# Shaping a helical minibinder against ArsD

A surface rich in alanine and exposed backbone is awkward to grip. Small side chains offer little to pack around, and backbone groups pay a price when they lose their water without gaining another partner. The site considered here combined such features, with helical segments lying beside loops. It belongs to ArsD, the arsenical resistance operon trans-acting repressor, from the PVC group of bacteria.

The target sequence, possibly one domain of the full protein, was: MSNVQIYDRAMCCSTGVCGPQIDPVLPRFAADLDWLKAQGHSVQRFNLAQDAAEFAKHDRVKKLLADEGIECLPLVIVDDNVVSRNEYPSRENLALWTGTSLKPKASLPTAGLPTADTGGCCGGSSGCC

The starting design, a 63-residue minibinder, was: SIMVLRIMIRILRMHRRMARRYLRDGIRSGALSRREIRMVIRSIRTLERQIRILERMLAEAMQ

Folding the sequences together gives this model.
């Protein structure tokens, strides 16, 4: 279990000004964070427009804002280590940084063949599922 | 720390200005429903509260 903190930009959608426009990366990243929670990780997401004091209190976030300005956001911090900045990282990267196993499909264990050992993803010795 | 607070305040003031303009334009054009108007007003009030918090922190840091 890892502590994952996201310090996010003050986005138009979070302030209600975007209307029907939605950057497709935002729902994908939200789904990825939900996936991290489902894997047992602690996930906190702070928004500059709603949680400004949290940004002002965090020493690492303050330093990055001072050095790089708003361009450092979003920040992803895993167990006090800044692992990503200025992008919404992929689920693969989130899994790597949290030590989480990616399961391509749990429904493909050894299915399809009555063999004793098939390359399914349900816990096969290949490890790659 | 003073520099970070000033950066954050500037950014939130920009978002507040954008939200106020969006609200004004949406009311004039009729593009916003009553529910949407209430949501934008709530968002603006949230921005105003966050700006006040940061301004207080800045004033304290400058003493």
């Amino acid at each position: 279990m890892s502590n994952v903190q996201i310090y996010d930009r003050a986005m138009c959608c979070s302030t209600g000004v975007c209307g029907p426009q939605i950057d497709p990366v935002l729902p994908r990243f939200a789904a990825d964070l939900d996936w991290l929670k489902a894997q047992g990780h602690s996930v906190q997401r702070f928004n500059l427009a709603q949680d400004a004091a949290e940004f002002a209190k965090h020493d690492r976030v303050k330093k990055l804002l001072a050095d790089e300005g708003i361009e450092c956001l979003p920040l992803v911090i895993v167990d006090d280590n800044v692992v990503s900045r200025n992008e919404y990282p992929s689920r693969e990267n989130l899994a790597l940084w949290t030590g989480t196993s990616l399961k391509p499909k749990a429904s493909l264990p050894t299915a399809g063949l009555p063999t004793a050992d098939t390359g399914g993803c349900c816990g096969g010795s290949s490890g790659c599922c | 720390s003073i520099m970070v607070l000033r950066i954050m305040i500037r950014i939130l003031r920009m978002h507040r200005r954008m939200a106020r303009r969006y609200l004004r334009d949406g009311i004039r054009s009729g593009a916003l429903s009553r529910r949407e108007i209430r949501m934008v007003i709530r968002s603006i009030r949230t921005l105003e509260r966050q700006i006040r918090i940061l301004e207080r922190m800045l004033a304290e840091a400058m003493q």

All structures and binding effects described here were computed by a predictive model, and none was measured at the bench.

The binder presented two helices. From helix 1, V4, M8 and I11 lay mainly against the target's helical segments, while L12, H15 and Y22 reached its loops. From helix 2, T46, L47, Q50, L54 and M57 followed the target from A49 to A56. Both chains had a glutamine at position 50. Each trial mutated the parent, meaning the best design so far, and was compared with it.

## Trial 1: A19Y, V40S and L47Y

Together, A19Y, V40S and L47Y were predicted to diminish binding and were discarded. In the parent, binder L47 rested on target A49, while A19 and V40 had no consistent partner on the target. The variant could not be placed reliably. Two bulky tyrosines may have crowded the interface, or serine may have weakened helix 2, but the effects could not be separated.

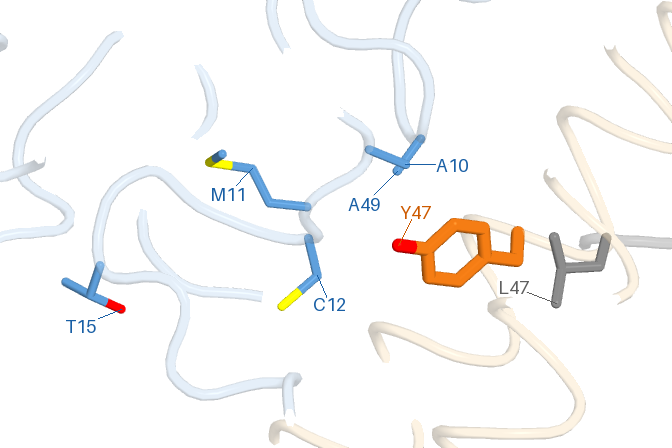
L47Y near target A10, M11, C12, T15 and A49, with the old side chain in gray, the new one in orange and target residues in blue. Throughout, dashed lines are the polar contacts of just the one model drawn; some don't hold up in repeat predictions, and the text doesn't count them.

## Trial 2: Q50H

Q50H scored far below the parent, so glutamine stayed. From helix 2, it had packed against target Q50 and A52 and hydrogen-bonded to the backbone of both. With histidine, no dependable binding arrangement emerged. Histidine can also donate and accept hydrogen bonds, but its rigid ring probably could not reproduce the geometry of the amide.

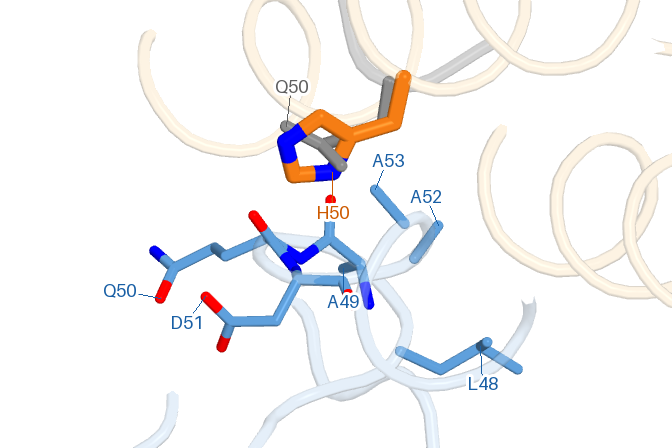
Binder Q50H beside target L48, A49, Q50, D51, A52 and A53.

## Trial 3: L47I

L47I was predicted to be neutral and was not adopted. Leucine had packed against A49 in a target loop, whereas isoleucine, which branches closer to the backbone, only grazed it. Loosening the contact carried no evident cost, suggesting that it contributed little.

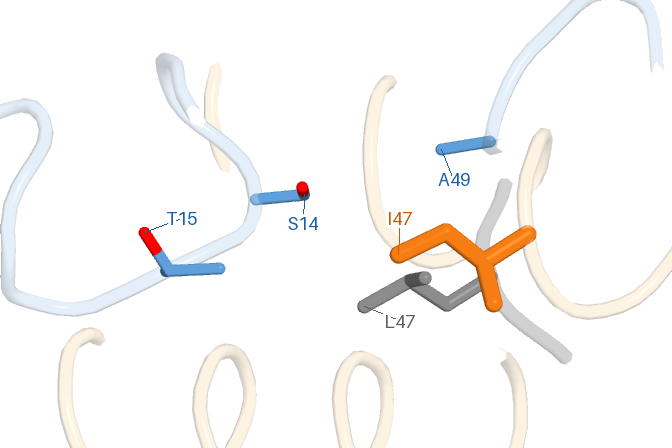
Binder L47I with target S14, T15 and A49.

## Trial 4: I11A

I11A was predicted to boost binding greatly, and the variant became the parent. Isoleucine and alanine both contacted target I70 from this helix 1 position, while elsewhere binder M8 lost its contact with target A52. The contacts alone do not explain the gain. A methyl group may have let the helix settle more comfortably against the bulky I70, and alanine also favors helix formation more than isoleucine does.

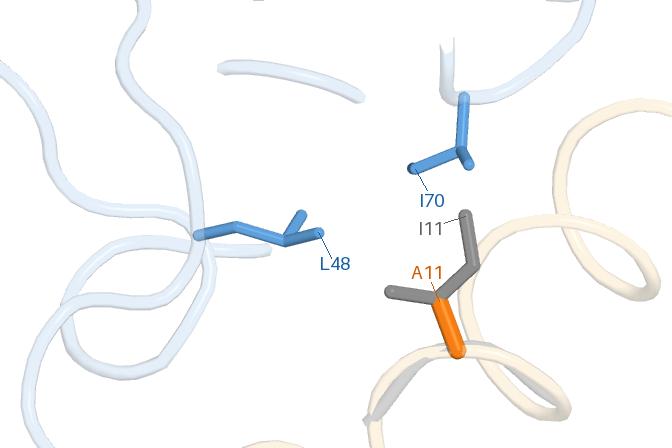
Binder I11A, with the two designs superimposed, facing target L48 and I70.

## Trial 5: A19L

A19L scored above the parent and was carried forward with I11A. Alanine at this helix 1 position had made no lasting contact with the target, but leucine just reached target P20. Binder H15 also gained a contact with target M11. Since leucine's own contact was so light, some of the benefit may have come from better seating of the helix along these loops.

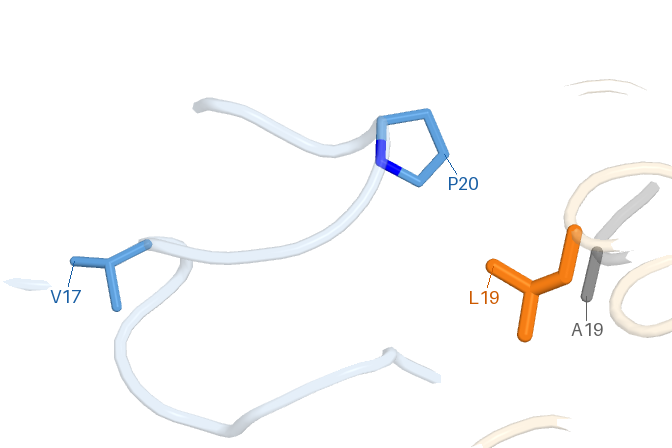
Binder A19L near target V17 and P20.

## Trial 6: M3L, H15F and L47T

The combination of M3L, H15F and L47T was predicted to be beneficial, and all three mutations entered the parent. Binder L3 lay against target A66, as methionine had. F15 kept histidine's contacts with target A10 and M11 and added A49, which T47 on helix 2 now only brushed. Phenylalanine plausibly suited this nonpolar patch better than the polar histidine ring, but no single mutation could be credited.

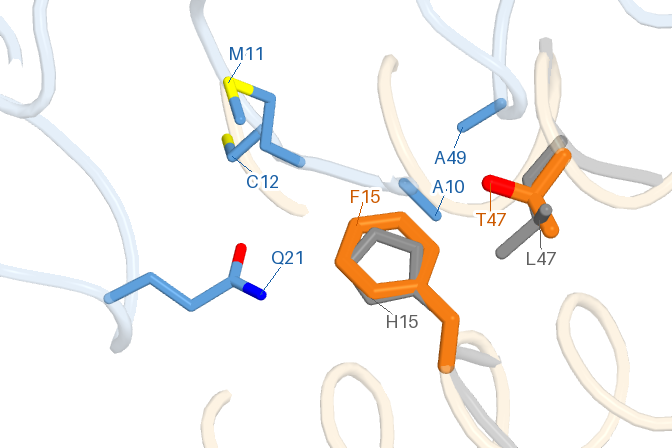
Binder H15F and L47T among target A10, M11, C12, Q21 and A49.

## Trial 7: L54Y

L54Y was predicted to be strongly deleterious and was rejected. Leucine on helix 2 had sat against A52 in a target helix, and the tyrosine variant yielded no trustworthy complex. Packing against an alanine brings two helices close together, which probably left too little room for a long aromatic side chain.

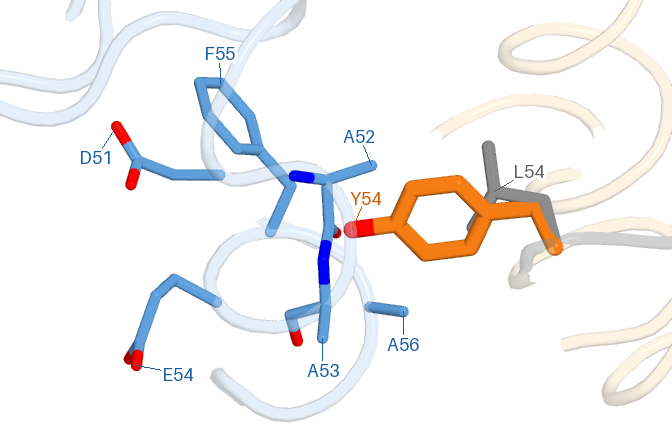
Binder L54Y, with the two designs superimposed, beside target residues D51 through A56.

## Trial 8: V4I, F15M and Q50W

The variant carrying V4I, F15M and Q50W scored far below the parent and was dropped. Binder V4 had contacted target K62, L65 and A66, and F15 had covered target A10, M11 and A49. The new contacts were too uncertain to describe. Trading the backbone-bonding amide of binder Q50 for a large ring was a likely cause, given Q50H, although the other mutations may have contributed.

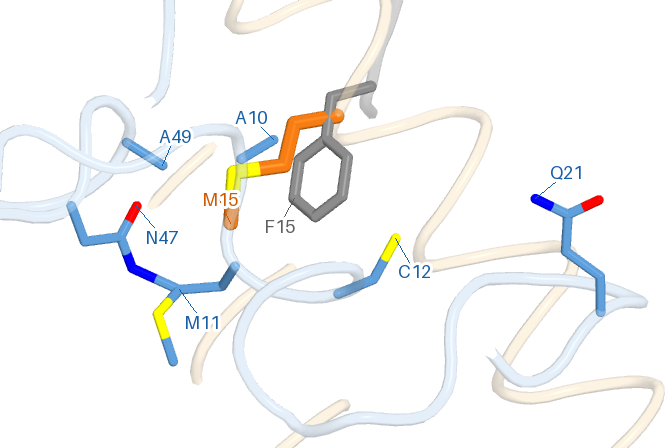
Binder F15M with target A10, M11, C12, Q21, N47 and A49.

## Trial 9: T47M

T47M was predicted to diminish binding, so threonine was retained. Methionine packed against target A49 more fully than threonine had. However, binder M18 lost target Q21, and binder M8 lost target A52, a contact it had regained in the parent. The longer side chain may have nudged helix 1 out of place, illustrating how a closer local contact can accompany a poorer overall fit.

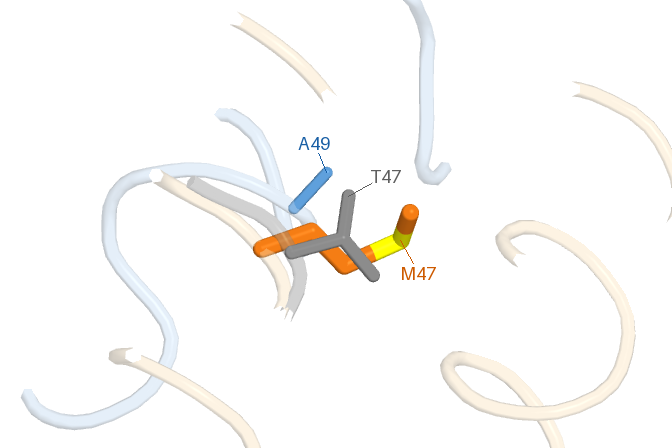
Binder T47M opposite target A49.

## Trial 10: L54N

L54N scored far below the parent and was set aside. Where leucine had covered the methyl group of target A52, asparagine offered a shorter, polar side chain, and the binder no longer had a well-defined placement. Taken with L54Y, this suggested that the position needed both nonpolar character and a size close to leucine's.

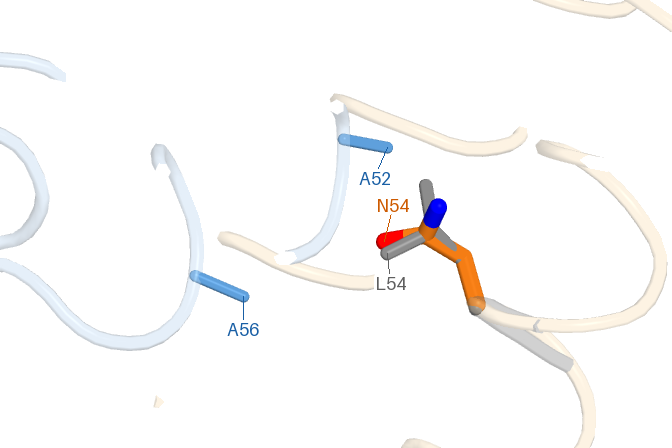
Binder L54N, with the two designs superimposed, near target A52 and A56.

## Trial 11: Q50M

Q50M was predicted to be deleterious and was not kept. Methionine preserved the packing against target A49, Q50 and A52, but gave up the hydrogen bonds to the backbone of the latter two. Binder M8 also lost target A52. Because methionine and glutamine are similar in size, the comparison suggested that filling the space could not substitute for satisfying the target's backbone.

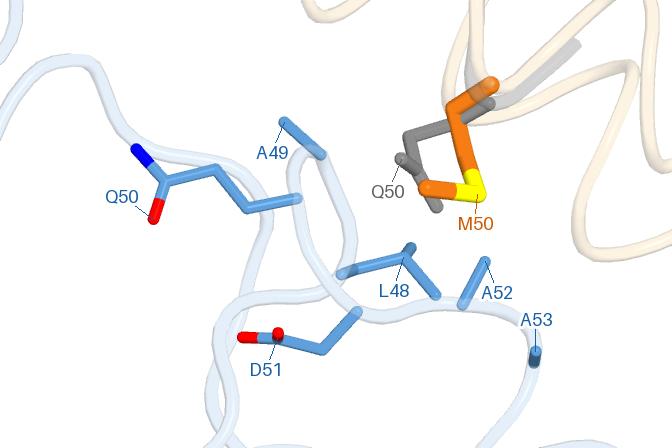
Binder Q50M alongside target residues L48 through A53.

## Trial 12: Q50N

Q50N scored about level with the parent, which kept its glutamine. Although one methylene shorter, asparagine maintained the packing and the hydrogen bonds to the backbone of target Q50 and A52, and added one to that of A49. The extra bond brought no evident advantage. The shared amide group appeared to matter more than the exact length of the side chain.

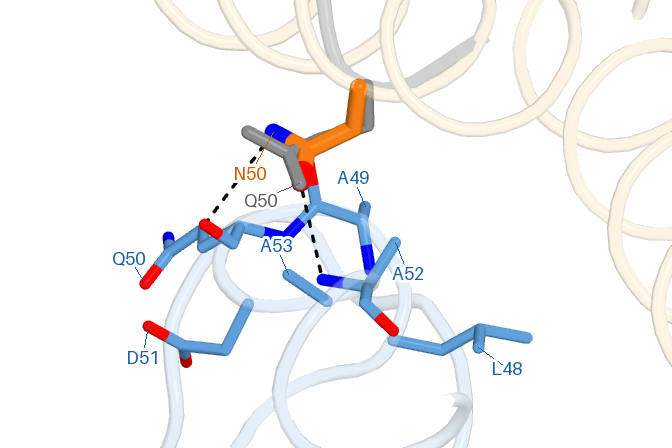
Binder Q50N alongside target residues L48 through A53.

## Trial 13: L12F

L12F was predicted to diminish binding sharply, and leucine stayed. From the middle of helix 1, it had nestled against target L48 and A49, whereas the phenylalanine variant found no convincing fit. Both residues are hydrophobic, so the likely problem was shape, with a broad, flat ring unable to occupy the space of a compact, branched side chain.

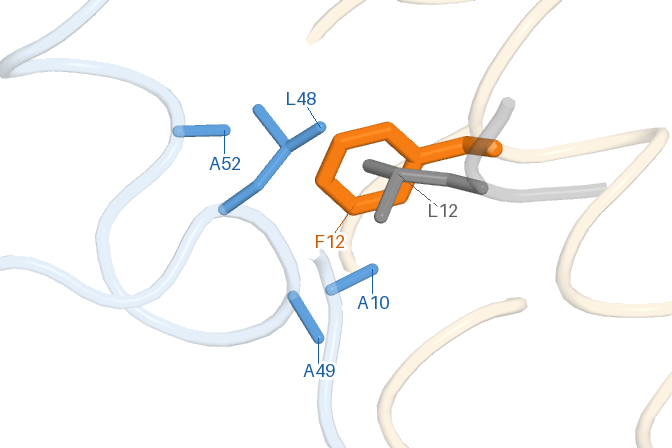
Binder L12F with target A10, L48, A49 and A52.

## Trial 14: F15M, T46F and M57I

As a set, F15M, T46F and M57I were predicted to be highly deleterious, and none was retained. In the parent, F15 covered target A10, M11 and A49, T46 met target Q50, and M57 met target A56. The variant's position on the target was unresolved. Losing one ring, adding another or branching the side chain at 57 could each have disturbed packing. As in trial 8, the effect of F15M was not isolated.

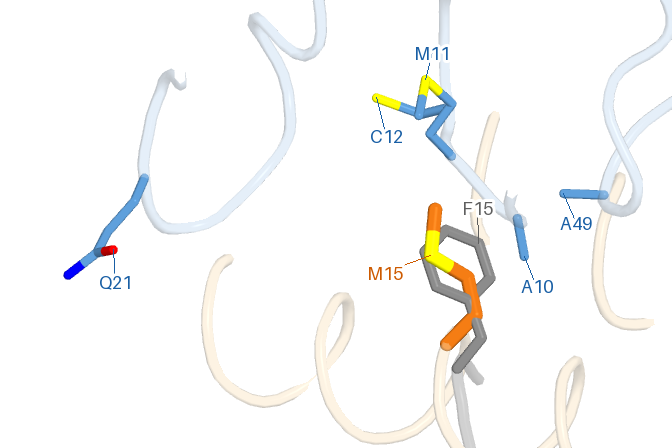
Binder F15M near target A10, M11, C12, Q21 and A49.

## Trial 15: L3P, L12R and M18I

With L3P, L12R and M18I, the design scored far below the parent and was discarded. Along helix 1, L3 had contacted target A66, L12 target L48 and A49, and M18 target P20 and Q21. No reliable complex was obtained for the variant. Arginine would bring a charge into a nonpolar contact, and proline could distort the start of the helix, although the share of each mutation remained unknown.

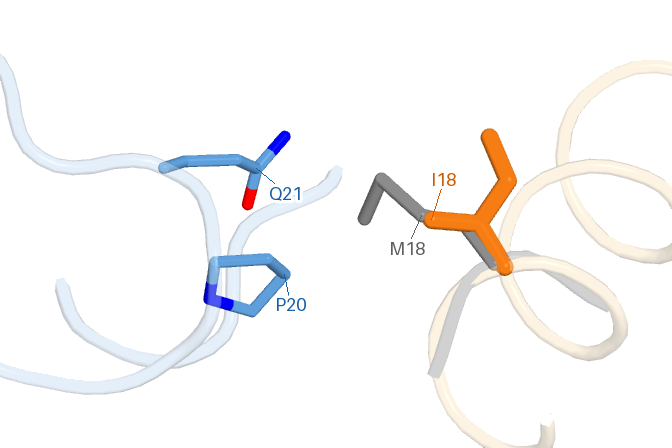
Binder M18I, with the two designs superimposed, beside target P20 and Q21.

## Trial 16: M39K

M39K was predicted to leave binding essentially unchanged, and the parent stood. Methionine, early in helix 2, had touched C18 in a target loop, while lysine formed no persistent contact. This peripheral interaction therefore seemed dispensable, perhaps with the lysine charge remaining comfortably in water.

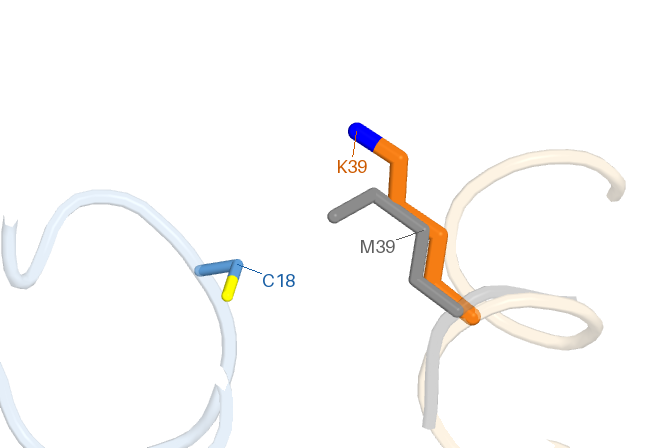
Binder M39K near target C18.

## Trial 17: Y22R

Y22R was predicted to be neutral and was not carried forward. Tyrosine on helix 1 had lain against target G19 and P20, whereas arginine hydrogen-bonded to the backbone of target C18. Meanwhile, binder M18 lost target P20 and Q21, and binder L19 lost P20. The new bond may have offset the lost packing, or this loop may simply have contributed little.

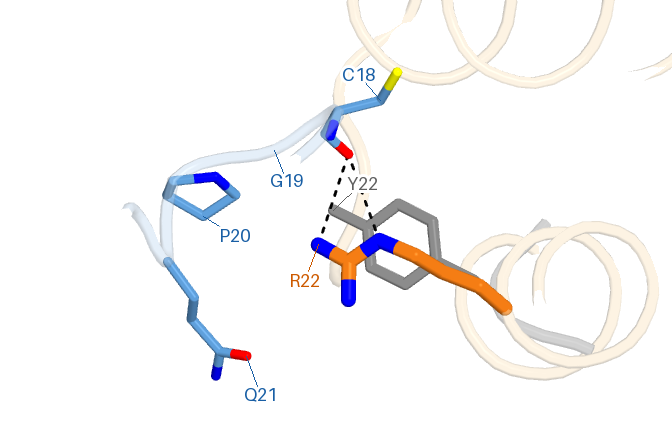
Binder Y22R with target C18, G19, P20 and Q21.

## Trial 18: V4Y, Y22L and Q50K

Combining V4Y, Y22L and Q50K was predicted to diminish binding severely, so the parent was kept. Binder V4 had fitted against target K62, L65 and A66, Y22 against G19 and P20, and binder Q50 had bonded to the target's backbone. The variant's contacts could not be assigned with confidence. Tyrosine may have been too large at position 4, and lysine cannot both donate and accept hydrogen bonds as an amide does, but neither was tested alone.

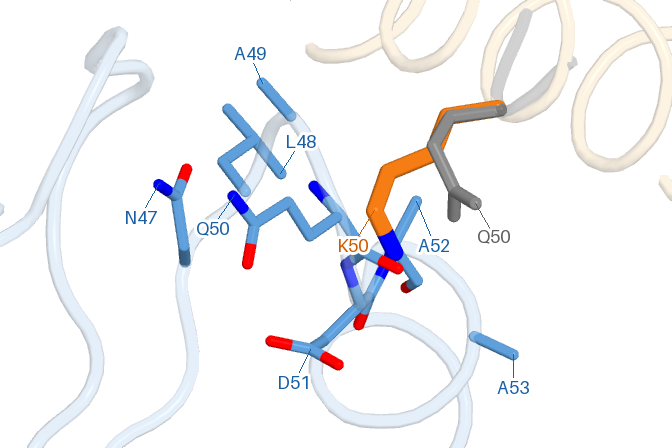
Binder Q50K, with the two designs superimposed, beside target residues N47 through A53.

## The resulting design

The best design came from trial 6 and carried M3L, I11A, H15F, A19L and L47T. It scored far above the starting design, and its interface was predicted with confidence.

Its sequence was: SILVLRIMIRALRMFRRMLRRYLRDGIRSGALSRREIRMVIRSIRTTERQIRILERMLAEAMQ

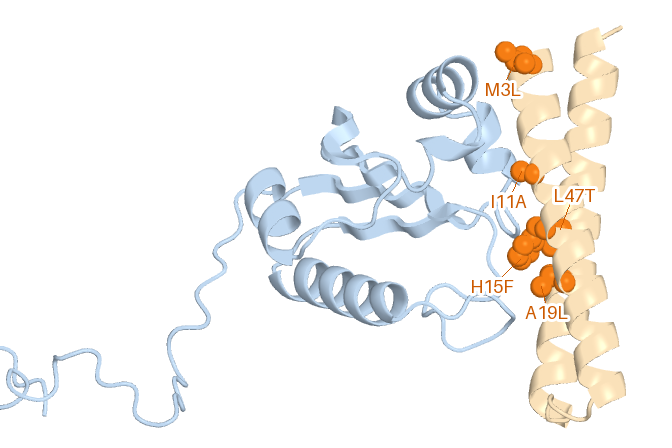
The whole final complex, with the target in pale blue, the binder in pale orange and side chains that differ from the start as orange spheres.

## What this target wants from a binder

On helix 1, the predictions favored a nonpolar face with carefully matched sizes. Binder V4 and M8 together covered target L48, A52, F55, A56, K62, L65 and A66, although M8 was never mutated and V4 never alone. The clearest preferences were for a small alanine at position 11, opposite target I70, and for leucine over phenylalanine at 12. Leucine was preferred to alanine at 19, while F15 was supported only as part of a combination.

On helix 2, they favored an amide at binder position 50, either glutamine or asparagine, to hydrogen-bond with the backbone of target Q50 and A52. One turn along, leucine at 54 covered that same alanine. Binder positions 22 and 39 were more permissive, each accepting a positive charge.

The predictions argued against the rings tried at binder positions 12, 50 and 54, against asparagine at 54, and against methionine at 47 or 50. Overall, they favored compact hydrophobic packing around an amide directed at the target's backbone.